User: The target is the histone-lysine methyltransferase SETD7 N-terminal domain-containing protein from a Marinimicrobia bacterium.

Target sequence: MDNNKYYRDGQLKESRSYKNNLRHGQWINYYKNGQIHYKQSYIDDKLHGKKVSYYQDGTLAFQGSFNFGKRDGNWIYFSDKGKIVKNILYKNGKLISS

Starting minibinder sequence: MDEEDAEDELEDLLIMYEIYKEQLRESGNLSPSERRAIRAALSELEELLQEAASEKSSSDFEEDEDEDED

A model of the two together, with the target as the first chain:
């Protein structure tokens, strides 16, 4: 069974990993130009670990972490010129400060 | 798939939407092609948000139109 998602022209849109019909492992989403849009990881259908996302030119757009499905820690968002424009702190999915 | 992931994806999209809008506010530093790219990205995000609002039918999708008339 094909787990991946594709654009209409057949290009890879999302590389997907599953275990026992649950999302598990690294998931990588791509822009149509073939550059990575974001990477994130699952443990048994729960987002867990680091998420990193990029602009279409490959520069860092944001990064943050999940703890078993909930945002946790600092989520840092950048401009396309590398300037930090938002830093949002979460604890167990709850916004603490921004 | 579940609604937690959909909500999380929407949250990132909304944050990126605001970041793009802020970049346009600083438009004195943008080339015409950069401005076009940002407007295209905003258009794409607005379509996704409108689809979500249309699906729920009761969701209020509010555009921030701060003075931006054109």
């Amino acid at each position: 069974m094909d787990n991946n998602k594709y654009y209409r022209d057949g290009q890879l849109k999302e590389s997907r990993s599953y275990k026992n019909n649950l999302r598990h492992g690294q998931w990588i989403n791509y822009y149509k130009n073939g550059q990575i849009h974001y990477k994130q990881s699952y443990i048994d259908d729960k987002l867990h670990g680091k998420k990193v996302s990029y602009y279409q030119d490959g520069t860092l757009a944001f990064q943050g972490s999940f703890n078993f499905g909930k945002r946790d820690g600092n989520w840092i968002y950048f401009s396309d010129k590398g300037k930090i424009v938002k830093n949002i702190l979460y604890k167990n999915g709850k916004l603490i400060s921004s | 798939m579940d609604e937690e992931d959909a909500e999380d994806e929407l949250e990132d999209l909304l944050i990126m939407y605001e970041i793009y809008k802020e970049q346009l506010r600083e438009s004195g530093n943008l080339s015409p092609s950069e401005r076009r790219a940002i407007r295209a990205a905003l258009s794409e995000l607005e379509e996704l948000l409108q689809e979500a609002a249309s699906e729920k039918s009761s969701s209020d999708f509010e555009e921030d139109e701060d003075e931006d008339e054109d």

Expert: The structures and binding outcomes that follow are all in silico predictions, not measurements.

User: Would D12V be a predicted step backward for this binder?

Expert: Yes, predicted binding worsens. Asp12, on the binder's first helix, forms salt bridges with the target's Lys51 and Arg71, hydrogen-bonds to its Tyr77 and rests against its Phe62. Valine can supply neither the charge nor the hydrogen bond, which may be why the model cannot place this design reliably. The starting design remains the incumbent.

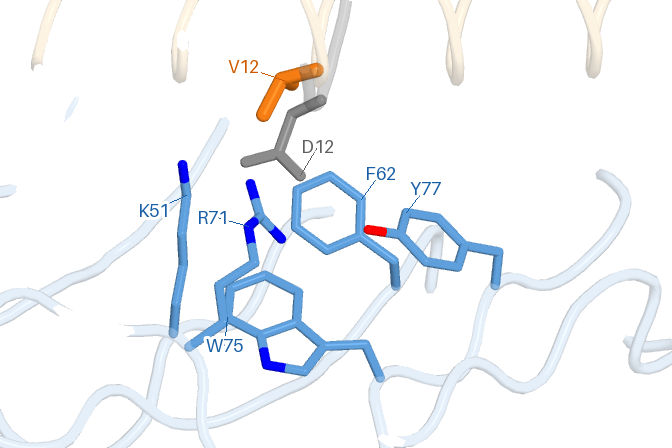
D12V laid onto the earlier pose, with the old side chain gray, the new one orange, and target residues including Lys51, Arg71 and Tyr77 blue. Dashes in these pictures mark polar contacts in a single prediction; the text counts only contacts that most of the models share.

User: Say whether D12S raises predicted binding.

Expert: It doesn't; it lowers it, and again no dependable pose emerges. Serine is polar, but it is shorter than aspartate and cannot form the salt bridges to the target's Lys51 and Arg71. Polarity alone seems insufficient here.

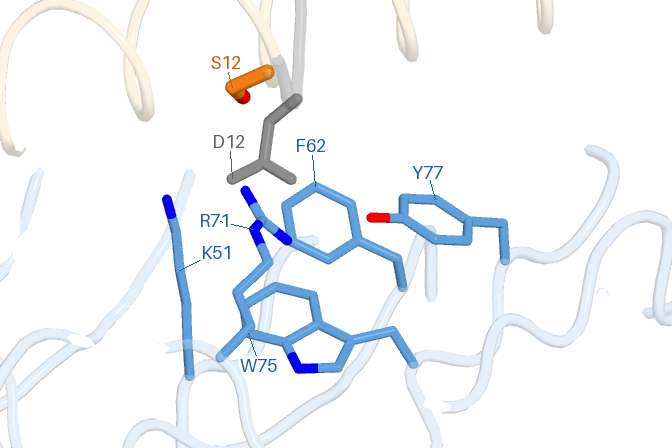
D12S laid onto the earlier pose, beside the target's Lys51, Arg71 and Tyr77.

User: What does I15R do to the binder's predicted affinity for the target?

Expert: Lowers it. The binder's Ile15, on the first helix, lies against the ring of the target's Tyr77. With arginine there, the binder's placement becomes uncertain. A long, charged side chain is probably a poor replacement for a compact hydrophobic one on this aromatic surface.

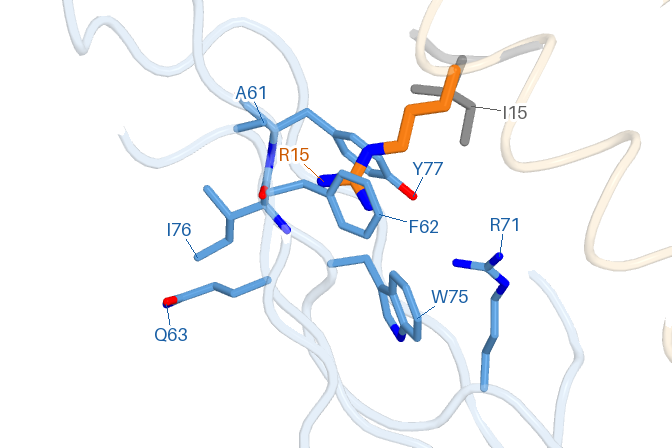
I15R laid onto the earlier pose, near the target's Phe62, Trp75 and Tyr77.

User: Does the D12P variant enhance modelled binding to the target?

Expert: No, it reduces modelled binding and yields no trustworthy pose. Like valine and serine, proline removes the carboxylate that pairs with the target's Lys51 and Arg71. It also lacks a backbone amide hydrogen, so it may disturb the first helix as well.

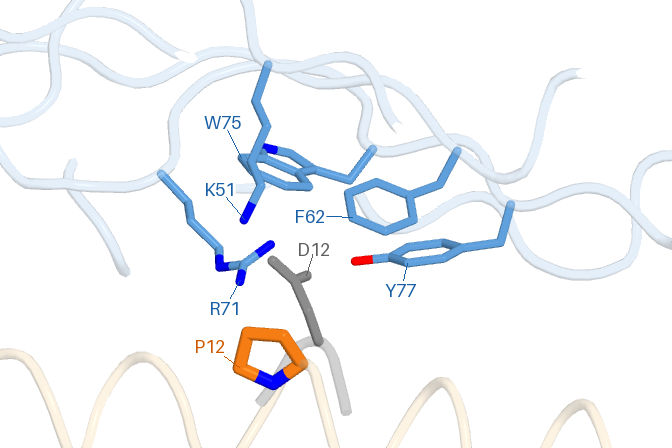
D12P laid onto the earlier pose, beside the target's Lys51, Phe62 and Arg71.

User: Does the N29D variant lose predicted affinity for the target?

Expert: No, predicted affinity is preserved. The binder's residue 29 sits in the loop between its helices and makes no lasting contact with the target as either asparagine or aspartate. The added charge apparently finds no partner, and the incumbent stays.

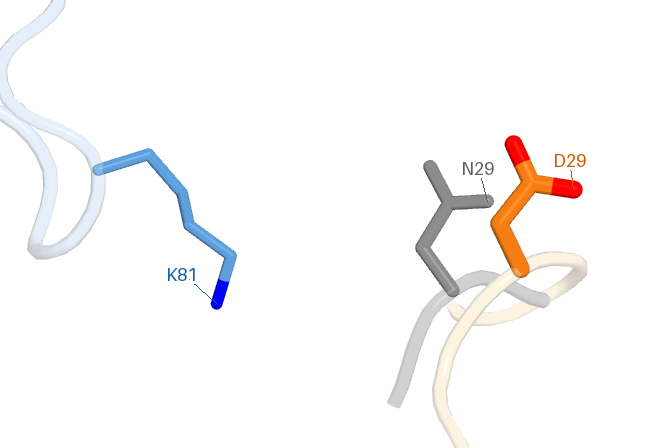
N29D, shown with the target's Lys81.

User: How would you characterise the impact of M1L on the modelled bound state?

Expert: It is essentially unaltered. Met1, at the binder's N-terminus, leans on the target's Arg23, whereas leucine holds no steady contact. Elsewhere, a salt bridge appears between the binder's Glu34 and the target's Lys81. The exchange brings no net gain, so the substitution is not kept.

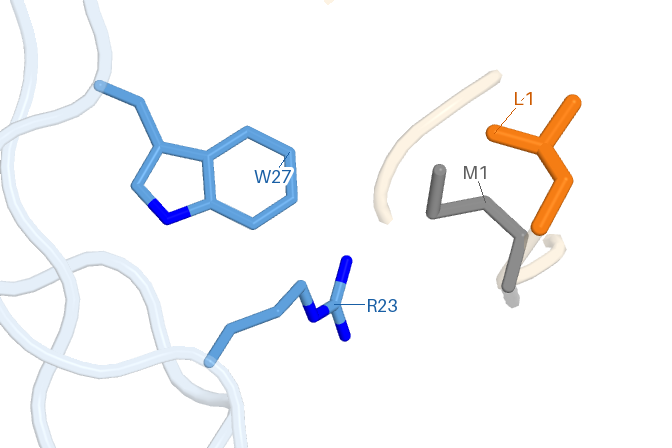
M1L, shown with the target's Arg23 and Trp27.

User: Would I19K be a step backward in the predictions?

Expert: Yes, predicted binding worsens. The binder's Ile19, one helical turn beyond Ile15, nestles against the target's Tyr77 and Val85. The lysine design has no reliable pose. As at position 15, the likely problem is bringing a charge onto a hydrophobic patch while giving up a branched side chain that fits it.

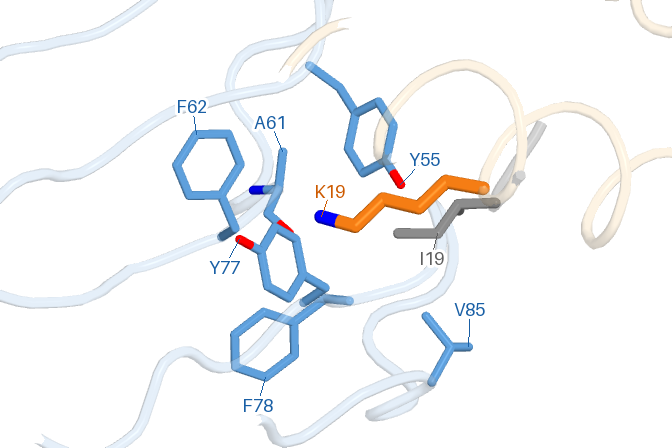
I19K laid onto the earlier pose, near the target's Tyr77, Phe78 and Val85.

User: Say whether M1Q raises computed binding.

Expert: It doesn't; computed binding is flat. Glutamine, like leucine, lets go of the target's Arg23 and settles on nothing else. Since both replacements are tolerated, the methionine's contact probably contributes little. The starting design is still the incumbent.

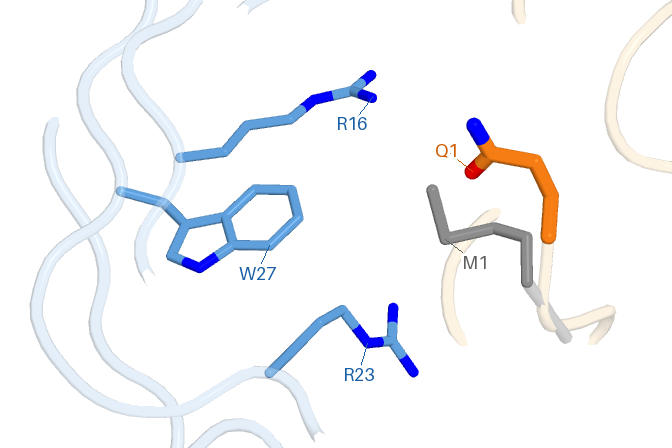
M1Q, shown with the target's Arg16, Arg23 and Trp27.

User: What does D5E do to the binder's expected affinity?

Expert: Raises it. Asp5, early in the binder's first helix, forms a salt bridge with the target's Arg23. Glutamate keeps that bridge and also packs against the target's Leu47. Its extra methylene plausibly provides the reach for nonpolar contact without sacrificing the charge. This design becomes the incumbent.

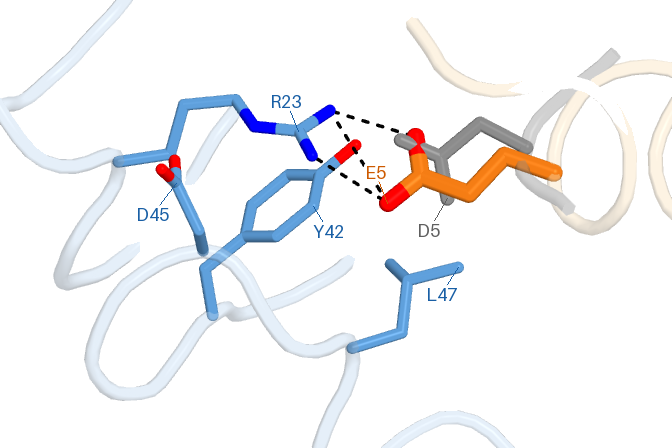
D5E, shown with the target's Arg23, Tyr42 and Leu47.

User: Does the E34W variant enhance predicted binding?

Expert: No, it reduces predicted binding. In the incumbent, Glu34 on the binder's second helix pairs with the target's Lys81. Tryptophan removes that charge and adds a large ring, and the model no longer settles on a pose. Either change could be responsible, so the incumbent keeps its glutamate without proving the bridge essential.

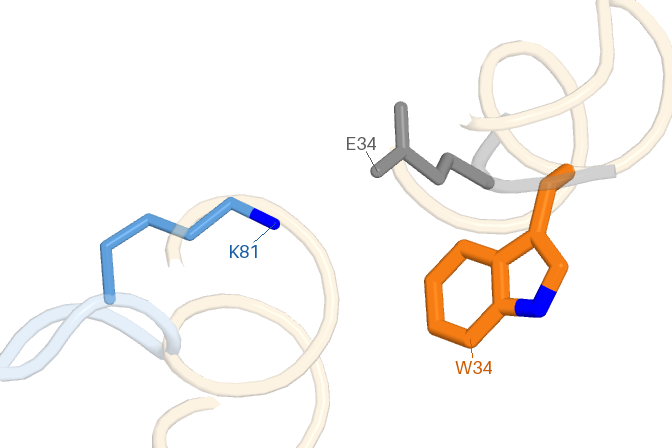
E34W laid onto the earlier pose, beside the target's Lys81.

User: Does the M16L variant lose affinity in the model?

Expert: No, it gains a great deal of predicted affinity. The binder's Met16, on the first helix, packs against the target's Tyr55, Ala61 and Phe62, and leucine touches the same residues. On the second helix, the binder's Glu44 now rests on the target's Lys32, and its Glu47 forms a salt bridge with that lysine.

The local contacts don't explain so large a gain. Leucine, being branched and less flexible, may fit the patch more snugly and help seat both helices. The new incumbent carries D5E and M16L.

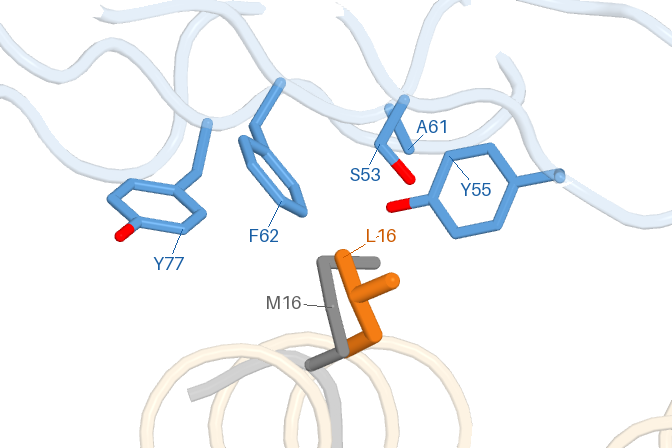
M16L, shown with the target's Tyr55, Ala61 and Phe62.

User: How would you characterise the impact of A41I on the predicted bound state?

Expert: It is strongly destabilised. Ala41, on the binder's second helix, hydrogen-bonds through its backbone to the target's Gln56. The isoleucine design cannot be placed with confidence. A backbone bond requires a close approach, which a bulky, branched side chain may prevent. Alanine stays.

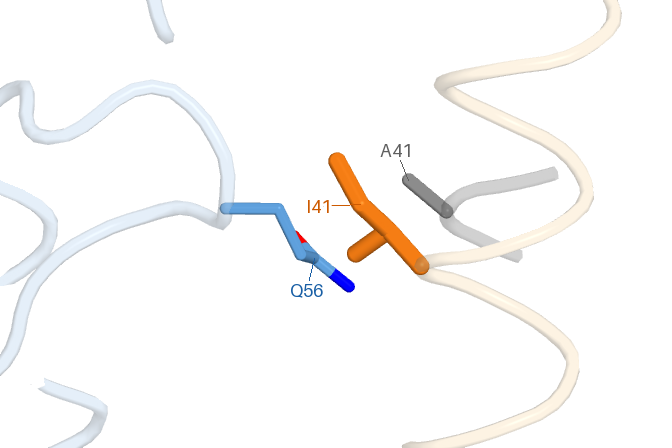
A41I laid onto the earlier pose, beside the target's Gln56.

User: Would Q23K be a step backward for modelled binding?

Expert: No, more like standing still in the model. Gln23, on the binder's first helix, hydrogen-bonds to the target's Asp80. Lysine instead lies against that aspartate and forms a salt bridge with it. The two interactions seem to be worth about the same, perhaps because water competes for charges at this loop. The incumbent keeps glutamine.

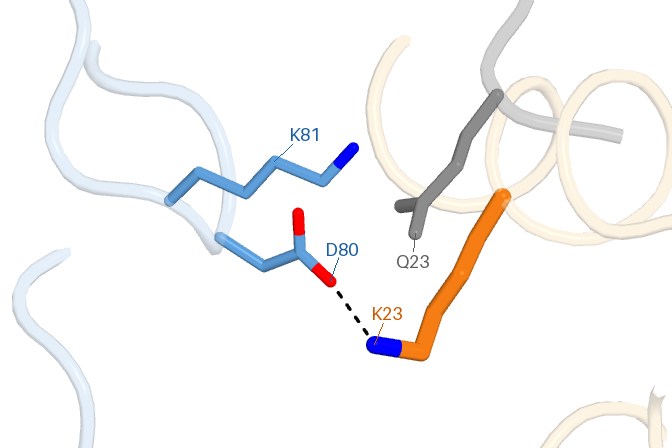
Q23K, shown with the target's Asp80 and Lys81.

User: Say whether D8F raises predicted binding.

Expert: It does. Asp8, on the binder's first helix, packs against the target's Arg71 and holds it with both a salt bridge and a backbone hydrogen bond. Phenylalanine gives up the bridge, keeps the other interactions, and extends onto the target's Leu47 and Phe66. Meanwhile, the binder's Glu11 picks up a salt bridge to Arg71.

The ring probably helps by covering hydrophobic surface while neighbouring acids satisfy the arginine. D8F joins D5E and M16L in the incumbent.

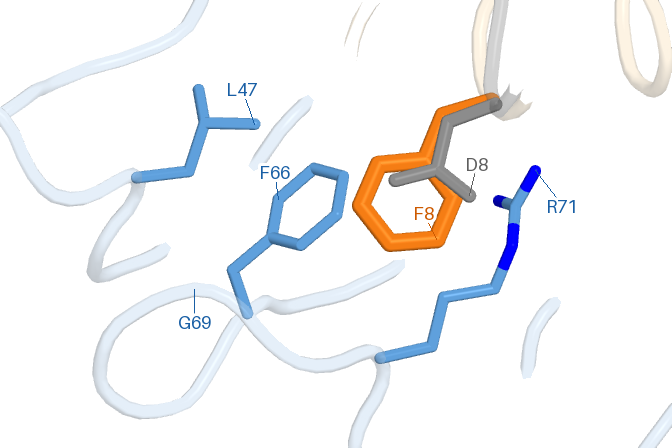
D8F, shown with the target's Leu47, Phe66 and Arg71.

User: What does A52Y do to the binder's computed affinity?

Expert: Nothing meaningful; computed affinity holds steady. Ala52, on the binder's second helix, has no stable contact with the target, and tyrosine only grazes the target's Asn29 and Tyr38.

Elsewhere, the target's Lys51 switches its salt bridge from the binder's Asp12 to its Glu9. Glu9 also packs against the target's Tyr38, and Asp12 against the target's Tyr77. These rearrangements apparently balance out, and the substitution is not carried forward.

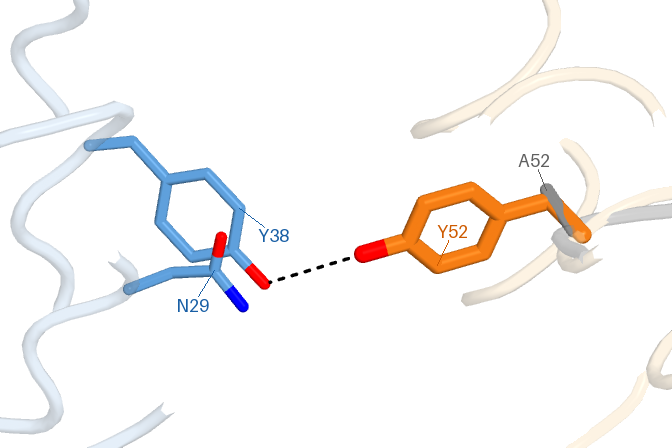
A52Y, shown with the target's Asn29 and Tyr38.

User: Does the D12N variant enhance binding in the predictions?

Expert: No, it sharply reduces predicted binding. Asparagine retains aspartate's contact with the target's Phe62 and its hydrogen bond to Tyr77, but loses the salt bridges to Lys51 and Arg71.

The pose also shifts. The binder's Phe8 loses its packing on the target's Leu47 and its backbone bond to Arg71, and picks up the target's Lys51 and Trp75. The binder's Leu16 leaves the target's Tyr55, while its Asp2 finds a salt bridge with the target's Lys46.

Asparagine is nearly the same shape as aspartate, so this design points most clearly to the negative charge, which valine, serine and proline also lack. Asp12 stays.

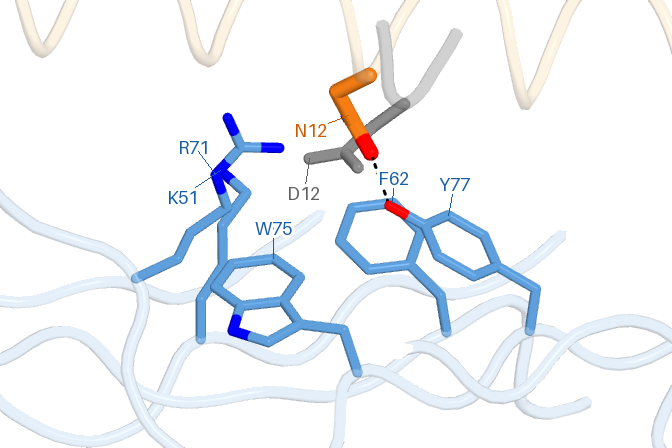
D12N, shown with the target's Lys51, Phe62, Arg71 and Tyr77.

User: On the present incumbent, with Phe8 in place, does the A41I variant lose predicted affinity?

Expert: Yes, much of the predicted affinity is lost. The binder shifts, and its residue 41 trades the backbone hydrogen bond to the target's Gln56 for contact with the target's Asp80. The first helix suffers too: Asp12 loses its bridge to the target's Lys51, Ile15 parts from the target's Lys86, and Ile19 from the target's Ser79. Both A41I designs are consistent with isoleucine being too bulky for the original fit. The incumbent stands.

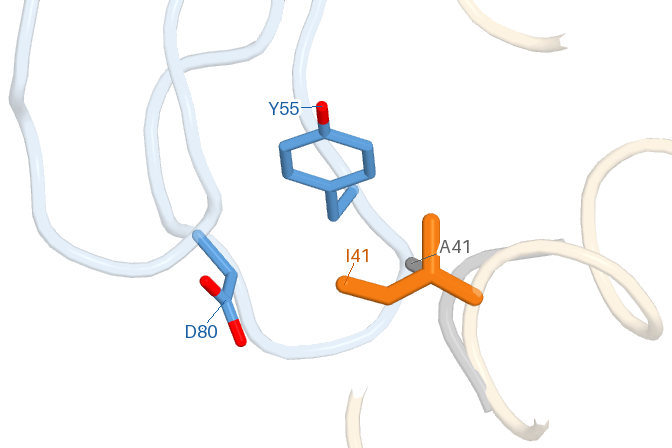
A41I, with the old binder laid onto the new pose, near the target's Tyr55 and Asp80.

User: Which design is best overall, and what does this target want from a binder?

Expert: The best carries D5E, M16L and D8F. Its predicted binding is far better than that of the starting design, and its interface is modelled with confidence.

Final sequence: MDEEEAEFELEDLLILYEIYKEQLRESGNLSPSERRAIRAALSELEELLQEAASEKSSSDFEEDEDEDED

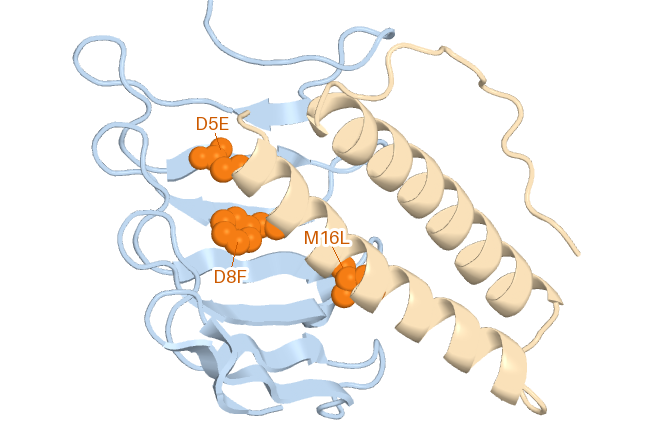
The whole final complex, with the target pale blue, the binder pale orange and the side chains that differ from the start shown as orange spheres.

The predictions favor a first helix that combines well-placed acids with hydrophobic side chains. Binder position 12 calls for aspartate, facing the target's Lys51, Arg71 and Tyr77, with the binder's Glu11 also engaging Arg71. Position 5 prefers glutamate, which reaches the target's Arg23, Tyr42 and Leu47.

Among the hydrophobic positions, phenylalanine at 8 suits the target's Leu47 and Phe66, and leucine at 16 suits its Tyr55, Ala61 and Phe62. The isoleucines at 15 and 19 cover the target's surface around Tyr77 and Val85, and the binder's Tyr20 adds packing on the target's Tyr55.

On the second helix, the predictions favor keeping alanine at 41, close to the target's Gln56. The binder's Glu44, Glu47, Leu48 and Glu51 extend the interface over the target's Tyr31, Lys32 and Lys13, although no substitution tests them. Binder positions 1, 23, 29 and 52 tolerate the changes tried without benefiting.

The modelled results argue against removing the charge at 12, placing long basic side chains at 15 or 19, putting tryptophan at 34, or crowding position 41.